# Nanobody trials against the sulfurtransferase TusA

Target, TusA from Gammaproteobacteria (possibly one domain of it): MPDRILDASGLHCPMPLLKTKLELNGMSPGQELEVIATDAGSARDIPAFLKLSSHELMSSSEADGCYHFVIRCGQR

Starting nanobody, the first parent, numbered sequentially along the chain: QVQLVESGGGLVQAGGSLRLSCAASGRTSSNYSNGWFRQAPGKEREFVAAISYPSGRTYYADSVKGRFTISRDNAKNTVYLQMNSLKPEDTAVYYCAANPNKYIVPYRESDADYWGQGTQVTVSS

This is the structural model for those sequences.
Amino acid sequence: MPDRILDASGLHCPMPLLKTKLELNGMSPGQELEVIATDAGSARDIPAFLKLSSHELMSSSEADGCYHFVIRCGQR
Amino acid sequence: QVQLVESGGGLVQAGGSLRLSCAASGRTSSNYSNGWFRQAPGKEREFVAAISYPSGRTYYADSVKGRFTISRDNAKNTVYLQMNSLKPEDTAVYYCAANPNKYIVPYRESDADYWGQGTQVTVSS
């Protein structure tokens, strides 16, 4: 189970990404964050941000217009 | 600040049902993710169920899956916990909880800073 769950449903780009960054900044390396989003732009932007970061995308899924990401907080 | 008030507790026979309510009031009371926790005598408080805002995704402890259902009525600022097939092991004080950050689901005690006073549920054998 993740250490924290962020429900950013209904928020539009860039808010889901910004809230994801904020939560990760307050977390310790190795902790996991689940993010729920419904904005298609954010569903592309969150994984793209993670590829350029020390954070790791552990899983992603989509059902009924709802995107779920599990992110492991990275070192640095 | 948000105020949480639980109601609907009581005495019920094993196999019975109860519906708990958690009414929220305050400046932004309609916009929070909510959770239910319980504490039996001599035990630590444990997670029972949570519902996220705004998506309404639900989370359950393994011990209550299939028996308990959490739901929310946004117009009434009220979260419900329908408890079916109750067991004596479900006997506890049930607490409604929320996080100051409305986007954070309070499924861990550390994520829950707003708490109600609790409502007693007693399940007799």

Every structure and every outcome on this page was computed, not measured: the verdicts on binding reflect how good the interface was predicted to be, and no experiment stands behind them.

## Trial 1: Y103V

Y103 sat in CDR3. Its backbone paired with the backbone of target D7, and its ring lay against D7, L11 and K19. The swap put a small, greasy side chain in place of the large aromatic one.

In silico, the Y103V variant's affinity was on par with the parent's, so the parent stayed as it was. V103 kept the backbone pairing with D7 and touched L6 and K19, while nearby N101 lost its hydrogen bond to E23. The retained backbone pairing may be why so large a cut in side chain made little predicted difference.

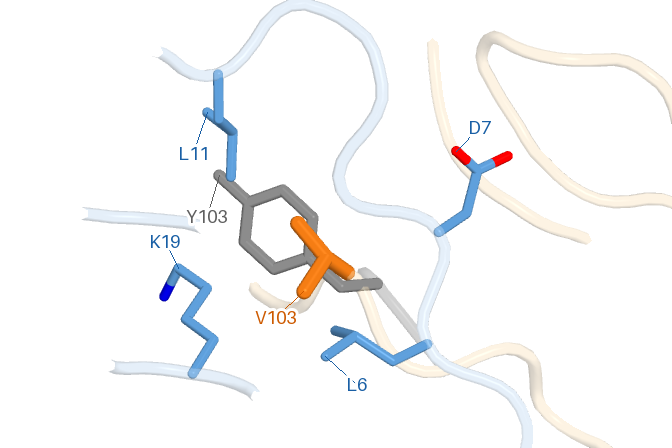
Close-up of Y103V, with the old side chain in gray, the new one in orange and target residues L6, D7, L11 and K19 in blue. Throughout, dashed lines are the polar contacts of just the one model drawn; the discussion ignores those that don't recur across predictions.

## Trial 2: N101D

N101, also in CDR3, hydrogen-bonded to E23 on a target helix. The swap kept the side chain about the same size but gave it a negative charge.

With N101D made, binding to the target would probably be improved, according to the prediction. The swap was kept, and the design carrying it became the parent. D101 formed a salt bridge with K19, although it also sat close to E23, which has the same charge. The likely reason is that a negative side chain suits the positive K19, and that this outweighs the repulsion from E23.

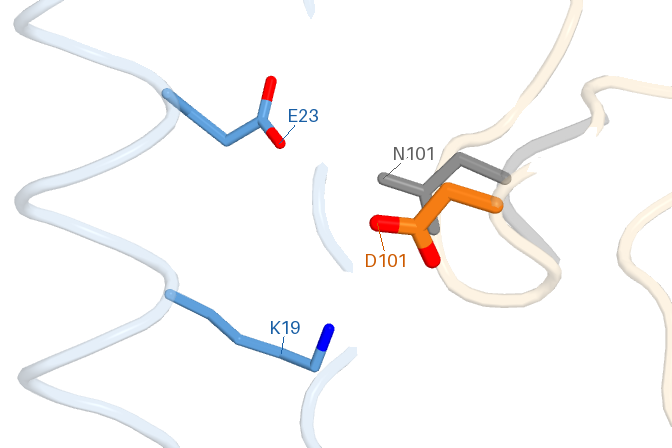
Close-up of N101D beside target residues K19 and E23.

## Trial 3: R108H

R108, towards the end of CDR3, packed against D3 in the target's N-terminal stretch and formed a salt bridge with it. The swap brought in a shorter side chain with a much weaker positive charge.

Seemingly, the R108H variant's predicted affinity for the target was the same as the parent's, and the swap was not carried forward. H108 still packed against D3, and its side chain hydrogen-bonded to the backbone of P2. That new bond may have made up for the lost salt bridge.

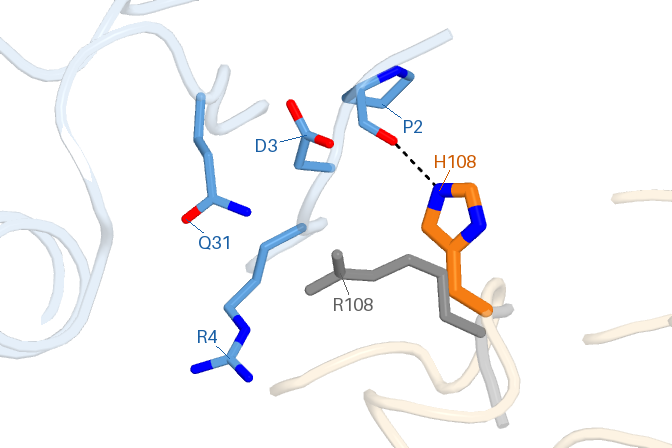
Close-up of R108H with target residues P2, D3, R4 and Q31.

## Trial 4: R57N and R108N

This trial replaced two arginines with asparagine. R57, in CDR2, formed a salt bridge with E34 and packed on I36. R108 packed on D3 and formed a salt bridge with it.

When R57N and R108N were introduced together into the parent, predicted binding was left essentially unchanged, and the parent stood. N57 kept only the packing on I36, while the side chain of N108 hydrogen-bonded to the backbone of D3. Asparagine carries no charge, so both salt bridges were gone. The new bond at 108 may have offset part of that, but the contacts do not fully explain why the loss cost so little.

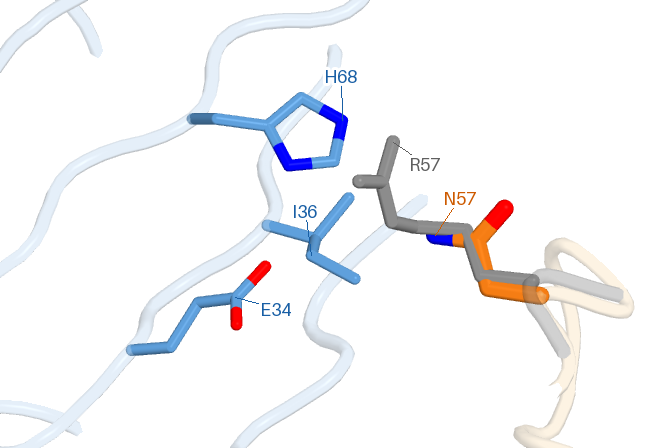
Close-up of R57N with target residues E34, I36 and H68.

## Trial 5: I104L

I104, in the middle of CDR3, packed on R4, L6 and E23. The swap exchanged one greasy side chain for another of the same size but a different shape.

In silico, the I104L variant's affinity was on par with that of the parent, which was left unaltered. L104 still packed on L6 and E23 but no longer on R4, and P54 in CDR2 lost its contact with D7. Leucine is as hydrophobic as isoleucine, which probably explains the small effect.

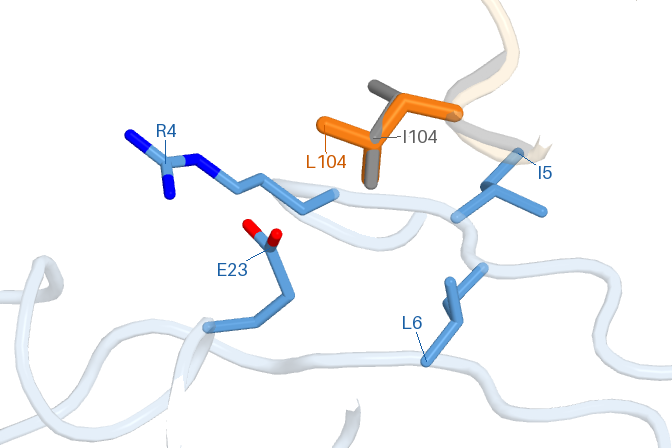
Close-up of I104L with target residues R4, I5, L6 and E23.

## Trial 6: I104Y and R108H

The first swap put a bulky aromatic residue with a polar hydroxyl where I104 packed on R4, L6 and E23. The second again replaced R108, which packed on D3 and formed a salt bridge with it.

If I104Y and R108H were made together, binding to the target would probably be compromised, by this prediction. Neither swap was kept. The model could not place either new side chain reliably, so there are no new contacts to compare. R108H alone had been level with this same parent, which points to I104Y, or to the combination. Tyrosine may simply be too large for the space isoleucine filled.

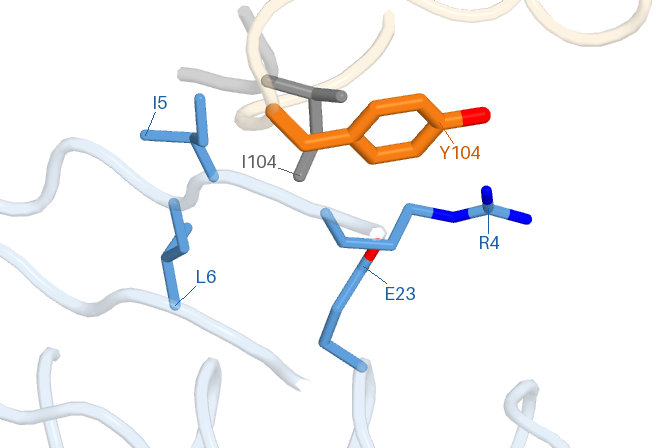
Close-up of I104Y with target residues R4, I5, L6 and E23.

## Trial 7: Y59R

Y59, in CDR2, packed on I5. The swap replaced its aromatic ring with a long, positively charged chain.

Seemingly, the Y59R variant's predicted affinity for the target was the same as the parent's, so the tyrosine stayed. R59 still packed on I5 and added a salt bridge with E34. At the same time R57 lost its own salt bridge with E34, and the backbone of S55 lost its hydrogen bond to D7. The new charge seems to have taken over a partner that was already in use, leaving little net gain.

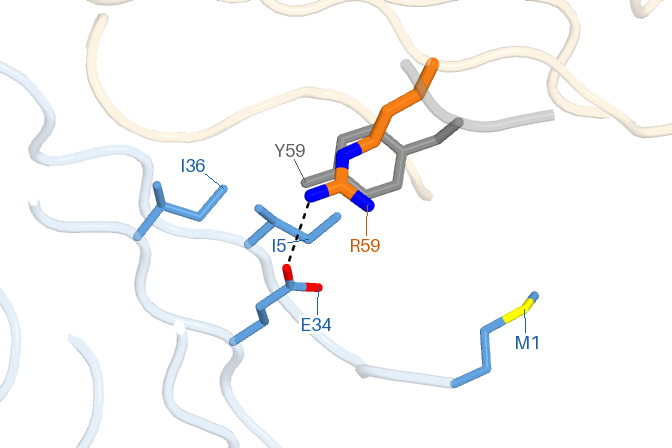
Close-up of Y59R with target residues M1, I5, E34 and I36.

## Trial 8: P54Y and D101E

P54, in CDR2, packed on D7 and S9. D101 held its salt bridge with K19 while lying close to E23. The swaps put a large aromatic residue at 54 and lengthened the acid at 101.

When P54Y and D101E were introduced into the parent, predicted binding to the target was weakened, and both were dropped. Neither new side chain was placed with confidence, so the contacts cannot say which swap did the harm. Both made the side chain larger, and a poorer fit at either position is possible.

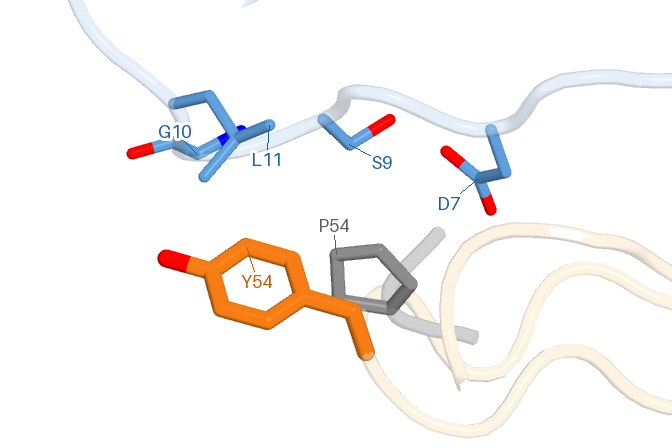
Close-up of P54Y with target residues D7, S9, G10 and L11.

## Trial 9: S55R and I104V

S55, in CDR2, hydrogen-bonded to D7 through both its backbone and its side chain. I104 packed on R4, L6 and E23. The swaps put a long, charged residue at 55 and trimmed the greasy one at 104.

In silico, the affinity of the S55R and I104V variant declined relative to the parent, which was retained. Again the model gave no dependable position for either new side chain. Arginine is far bulkier than serine, and valine fills less space than isoleucine. Either change could have contributed, and this trial does not separate them.

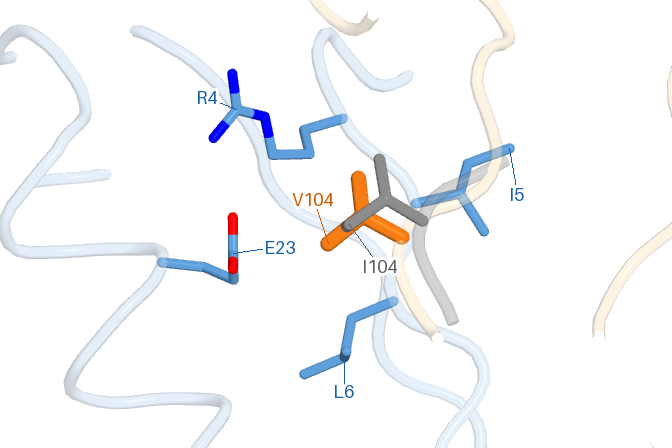
Close-up of I104V with target residues R4, I5, L6 and E23.

## Trial 10: Y103N and Y107R

Y103 paired with D7 through its backbone and packed on D7, L11 and K19. Y107, further along CDR3, packed on M1 and I5, and its side chain hydrogen-bonded to the backbone of P2. Both tyrosines were replaced by more polar residues.

With Y103N and Y107R in place, binding to the target would probably be improved, the prediction says. Both swaps were kept, and the design with N103 and R107 became the parent. N103 held the backbone pairing, while its side chain hydrogen-bonded to K19 and to the backbone of D7. R107 kept M1 and the bond to P2 but left I5. Elsewhere, Y59 now touched E34, and D101 lost its salt bridge with K19. The added polar contacts at 103 are a plausible source of the gain, but the two swaps were not tested apart.

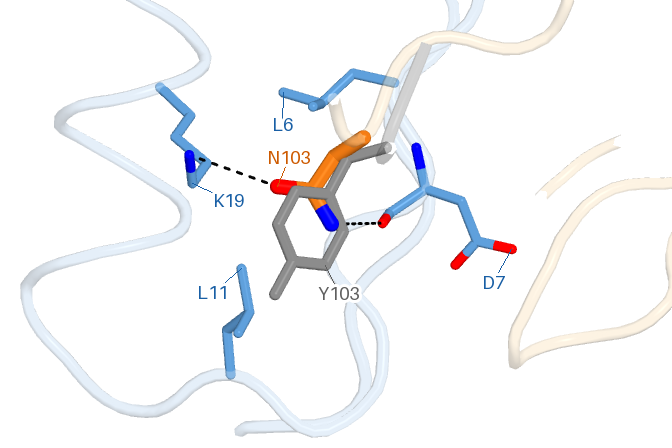
Close-up of Y103N with target residues L6, D7, L11 and K19.

## Trial 11: S55R and N103D

S55 still hydrogen-bonded to D7 through backbone and side chain. N103 had the contacts with D7 and K19 just described. The swaps put a positive charge at 55 and a negative one at 103.

Seemingly, the S55R and N103D variant's predicted affinity for the target was lower than the parent's, and neither swap was carried forward. R55 kept its backbone bond to D7, but its side chain moved to I36 and C66. D103 kept the backbone pairing and gained a salt bridge with K19, but lost the side-chain bond to the backbone of D7. R107 also let go of P2. The loss of side-chain hydrogen bonds around D7 may have outweighed the new salt bridge, though the shares of the two swaps are unknown.

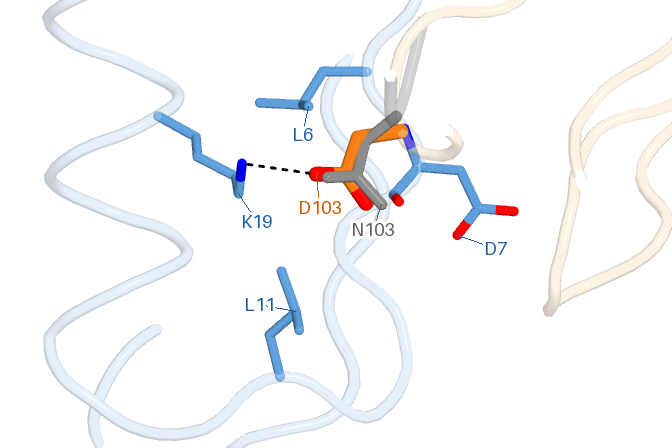
Close-up of N103D with target residues L6, D7, L11 and K19.

## Trial 12: P54K and S55K

P54 packed on S9, and its neighbor S55 bonded to D7 through backbone and side chain. This trial placed two long, positively charged lysines side by side in CDR2.

When P54K and S55K were introduced into the parent, predicted binding to the target was severely weakened, and both were discarded. K54 still packed on S9, and its backbone bonded to D7. K55 lost both of serine's bonds to D7 and packed on C66 instead. D101 regained its salt bridge with K19, while N103 lost its bond to K19 and I104 its contact with L6. Losing the small, polar serine probably hurt, but the contacts do not fully account for so large a drop.

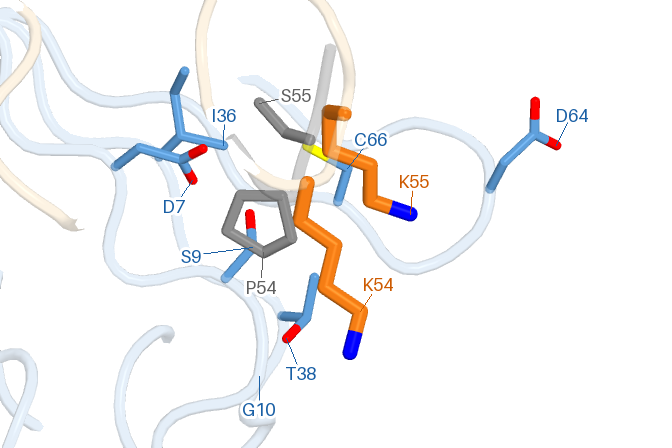
Close-up of P54K and S55K with target residues D7, S9, G10, I36, T38, D64 and C66.

## Trial 13: D111E

D111, near the end of CDR3, formed a salt bridge with R4. The swap kept the negative charge and made the side chain one carbon longer.

In silico, the D111E variant's affinity declined relative to the parent, so D111 stayed. E111 made only fleeting contact with D3 and R4. R108 gained a salt bridge with D3, but R57 lost both its packing on H68 and its hydrogen bond to it. Since the charge was unchanged, the extra length is the likely problem: the longer acid did not keep the pairing with R4.

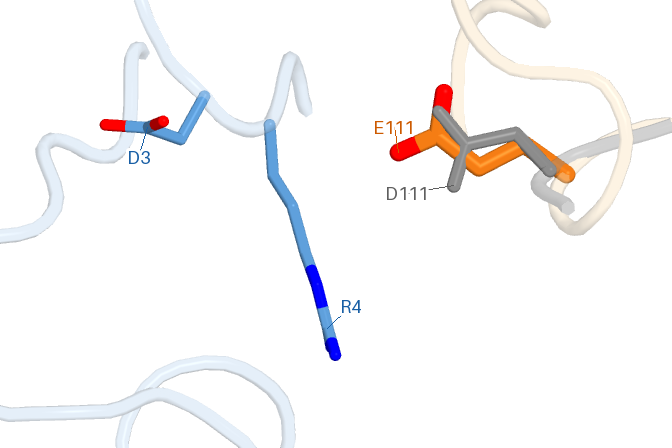
Close-up of D111E with target residues D3 and R4.

## Trial 14: N34T

N34, in CDR1, had no lasting contact with the target. The swap exchanged one small polar residue for another.

With N34T made, binding to the target would probably be improved, as far as the prediction goes. The swap was kept, and the design with T34 became the parent. T34 did not touch the target either. Elsewhere, R108 packed on D3, formed a salt bridge with it and moved away from the like-charged R4, while N103 lost its side-chain bond to the backbone of D7. Any benefit must be indirect, and the contacts do not show how it arises.

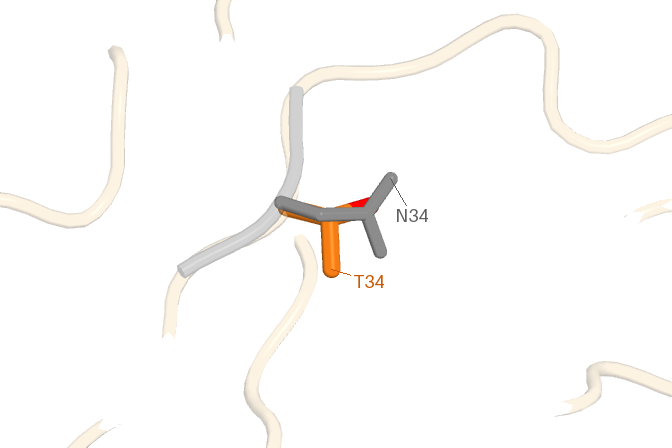
Close-up of N34T, where no target residue is close enough to be drawn.

## Trial 15: P54H and R57M

P54 packed on S9. R57 formed a salt bridge with E34, packed on I36 and H68, and hydrogen-bonded to H68. The swaps brought in a polar ring at 54 and an uncharged, greasy chain at 57.

Seemingly, the P54H and R57M variant's predicted affinity for the target was lower than the parent's, and both swaps were dropped. H54 kept its packing on S9, and its side chain bonded to the backbone there. M57 still packed on I36 and H68 but cannot form a salt bridge with E34. That loss may have mattered, yet R57N had been tolerated alongside R108N in an earlier parent, so it is not a sure explanation.

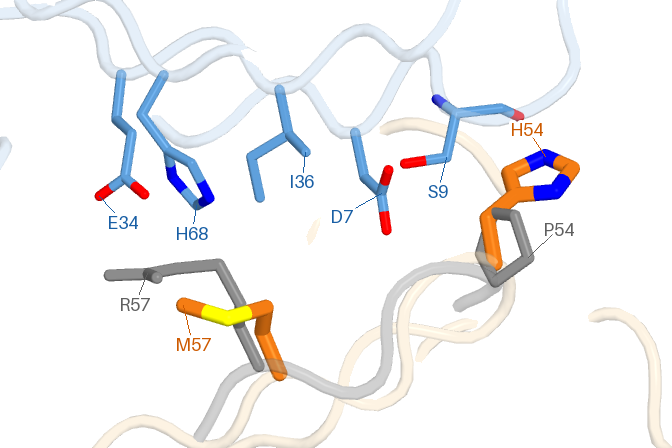
Close-up of P54H and R57M with target residues D7, S9, E34, I36 and H68.

## Trial 16: Y53R and Y59V

Y53, in CDR2, only grazed D7. Y59 packed on I5 and E34 and hydrogen-bonded to E34. The swaps put a charge at 53 and a small, greasy side chain at 59.

When Y53R and Y59V were introduced into the parent, predicted binding to the target was weakened, and the parent was kept. R53 grazed D7 much as the tyrosine had. V59 packed on M1 and I5 but lost E34 altogether. Meanwhile R108 shifted from D3 towards R4, which carries the same charge. Valine has no polar group with which to hold E34, a likely part of the loss, though Y53R was never tested alone.

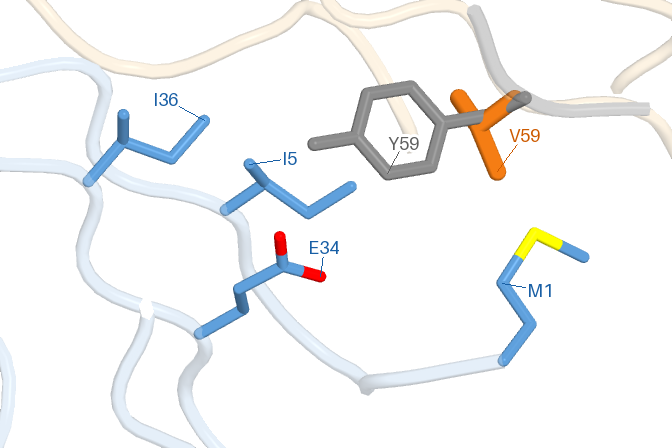
Close-up of Y59V with target residues M1, I5, E34 and I36.

## Trial 17: I104L and R108Y

I104 packed on R4, L6 and E23. R108 packed on D3, formed a salt bridge with it and hydrogen-bonded to its backbone. The swaps changed the shape of the greasy residue and replaced the charged one with an aromatic.

In silico, the affinity of the I104L and R108Y variant declined relative to the parent, and neither swap went forward. L104 kept all three of isoleucine's contacts, whereas Y108 only packed on D3. I104L alone had been level in an earlier parent, so R108Y is the likelier cause. Histidine and asparagine at 108 had each bonded to the target's backbone, and tyrosine did not.

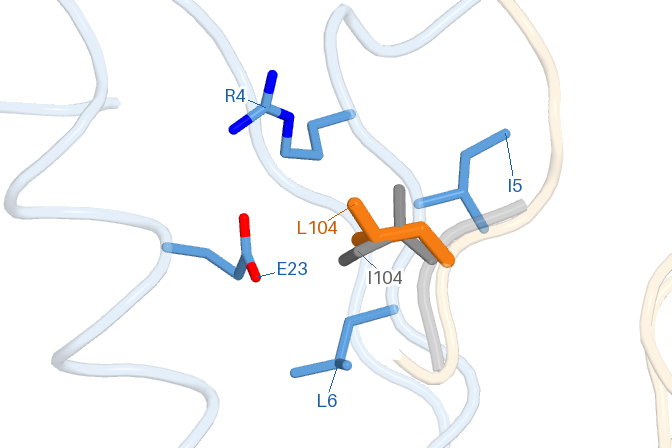
Close-up of I104L with target residues R4, I5, L6 and E23.

## Trial 18: P100A and S110E

P100 and S110 both lie in CDR3, and neither had a lasting contact with the target. One swap removed a rigid proline, and the other added a negative charge.

With P100A and S110E made, binding to the target would probably be improved, on this prediction. Both were kept, and the design with A100 and E110 became the parent. Neither new residue touched the target. D101 regained its salt bridge with K19, and N103 its side-chain bond to the backbone of D7, while N103 lost K19 and R107 lost I5. The effect appears to be indirect, and it cannot be assigned to either swap.

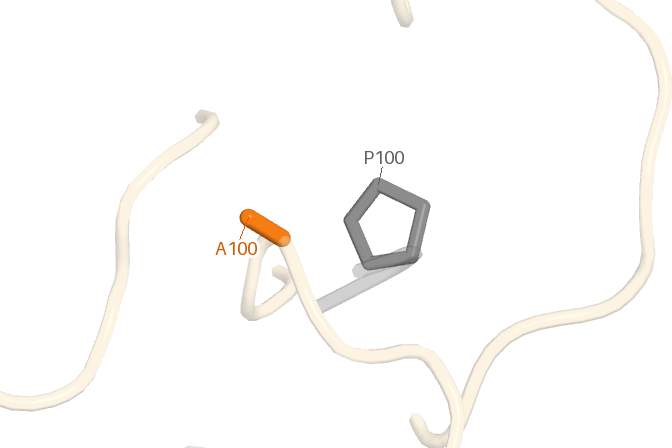
Close-up of P100A, with the old binder laid onto the new pose and no target residue close enough to be drawn.

## Trial 19: N99S

N99, at the start of CDR3, had no lasting contact with the target. The swap put in a smaller polar residue.

Seemingly, the N99S variant's predicted affinity for the target was lower than the parent's, so N99 stayed. S99 did not touch the target, and no other contact changed noticeably. The contacts therefore offer no explanation.

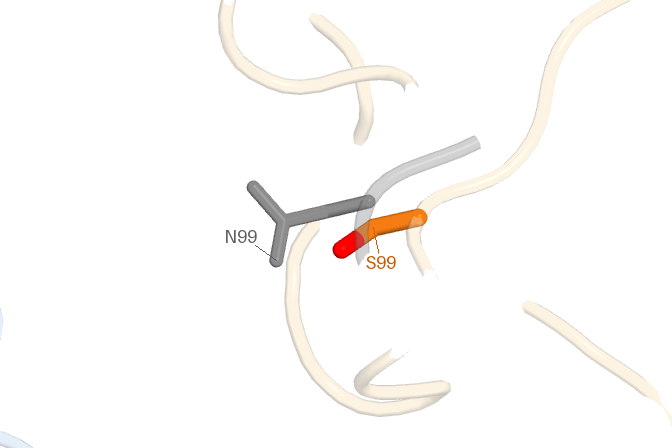
Close-up of N99S, where no target residue is close enough to be drawn.

## The best design

The best design was the parent left by trial 18. It carries N34T, P100A, N101D, Y103N, Y107R and S110E, and it was predicted to bind far better than the starting nanobody. Confidence in its modelled interface is only moderate.

Final sequence: QVQLVESGGGLVQAGGSLRLSCAASGRTSSNYSTGWFRQAPGKEREFVAAISYPSGRTYYADSVKGRFTISRDNAKNTVYLQMNSLKPEDTAVYYCAANADKNIVPRREEDADYWGQGTQVTVSS

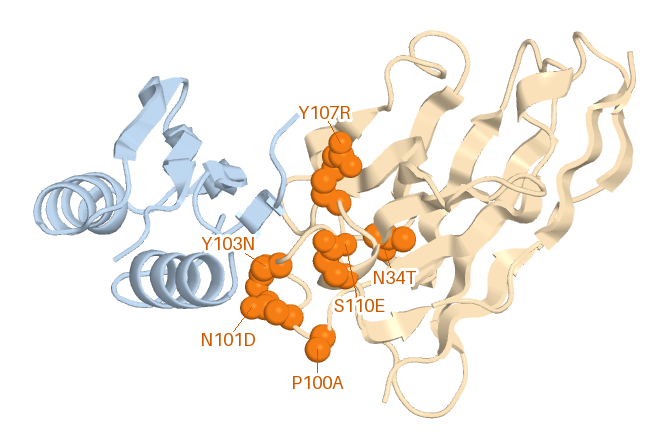
The whole final complex, with the target in pale blue, the binder in pale orange and the side chains that differ from the start as orange spheres.

## What TusA wants from a binder

The predictions favor a CDR2 that stays compact around D7 and S9. At 55, a small polar serine bonds to D7 through backbone and side chain, and every design with arginine or lysine there was predicted to be weaker. At 54, proline packs on S9, and designs with tyrosine, lysine or histidine all fell back. All of these swaps came in pairs, so the evidence is consistent but not clean.

Next to it, E34 favors a partner that is positive or can hydrogen-bond. R57 and Y59 fill that role in the final model. Arginine at 59 was tolerated, while valine there and methionine at 57 appeared only in weaker pairs. The need for charge at 57 is uncertain, because asparagine was tolerated in one pair.

In CDR3, an acid at 101 suits K19, and aspartate was the clear choice over asparagine when tested alone. Position 103 should keep its backbone pairing with D7. Asparagine came with a predicted gain there, but only together with Y107R. Position 104 wants a mid-sized greasy residue to pack on L6: isoleucine and leucine were equivalent when compared directly, while tyrosine and valine occurred only in weaker pairs. At 108, a side chain that can bond to the target around P2 and D3 seems to be enough, and tyrosine looks like a poor choice. At 111, aspartate pairs with R4, and the longer glutamate was predicted to be worse on its own.

S52 and V105 also contact the target, at D7 and I5, but they were never varied, so their importance is untested. Finally, residues that do not touch the target are not automatically free to change: N34T and N99S moved the prediction in opposite directions, for reasons the contacts do not reveal.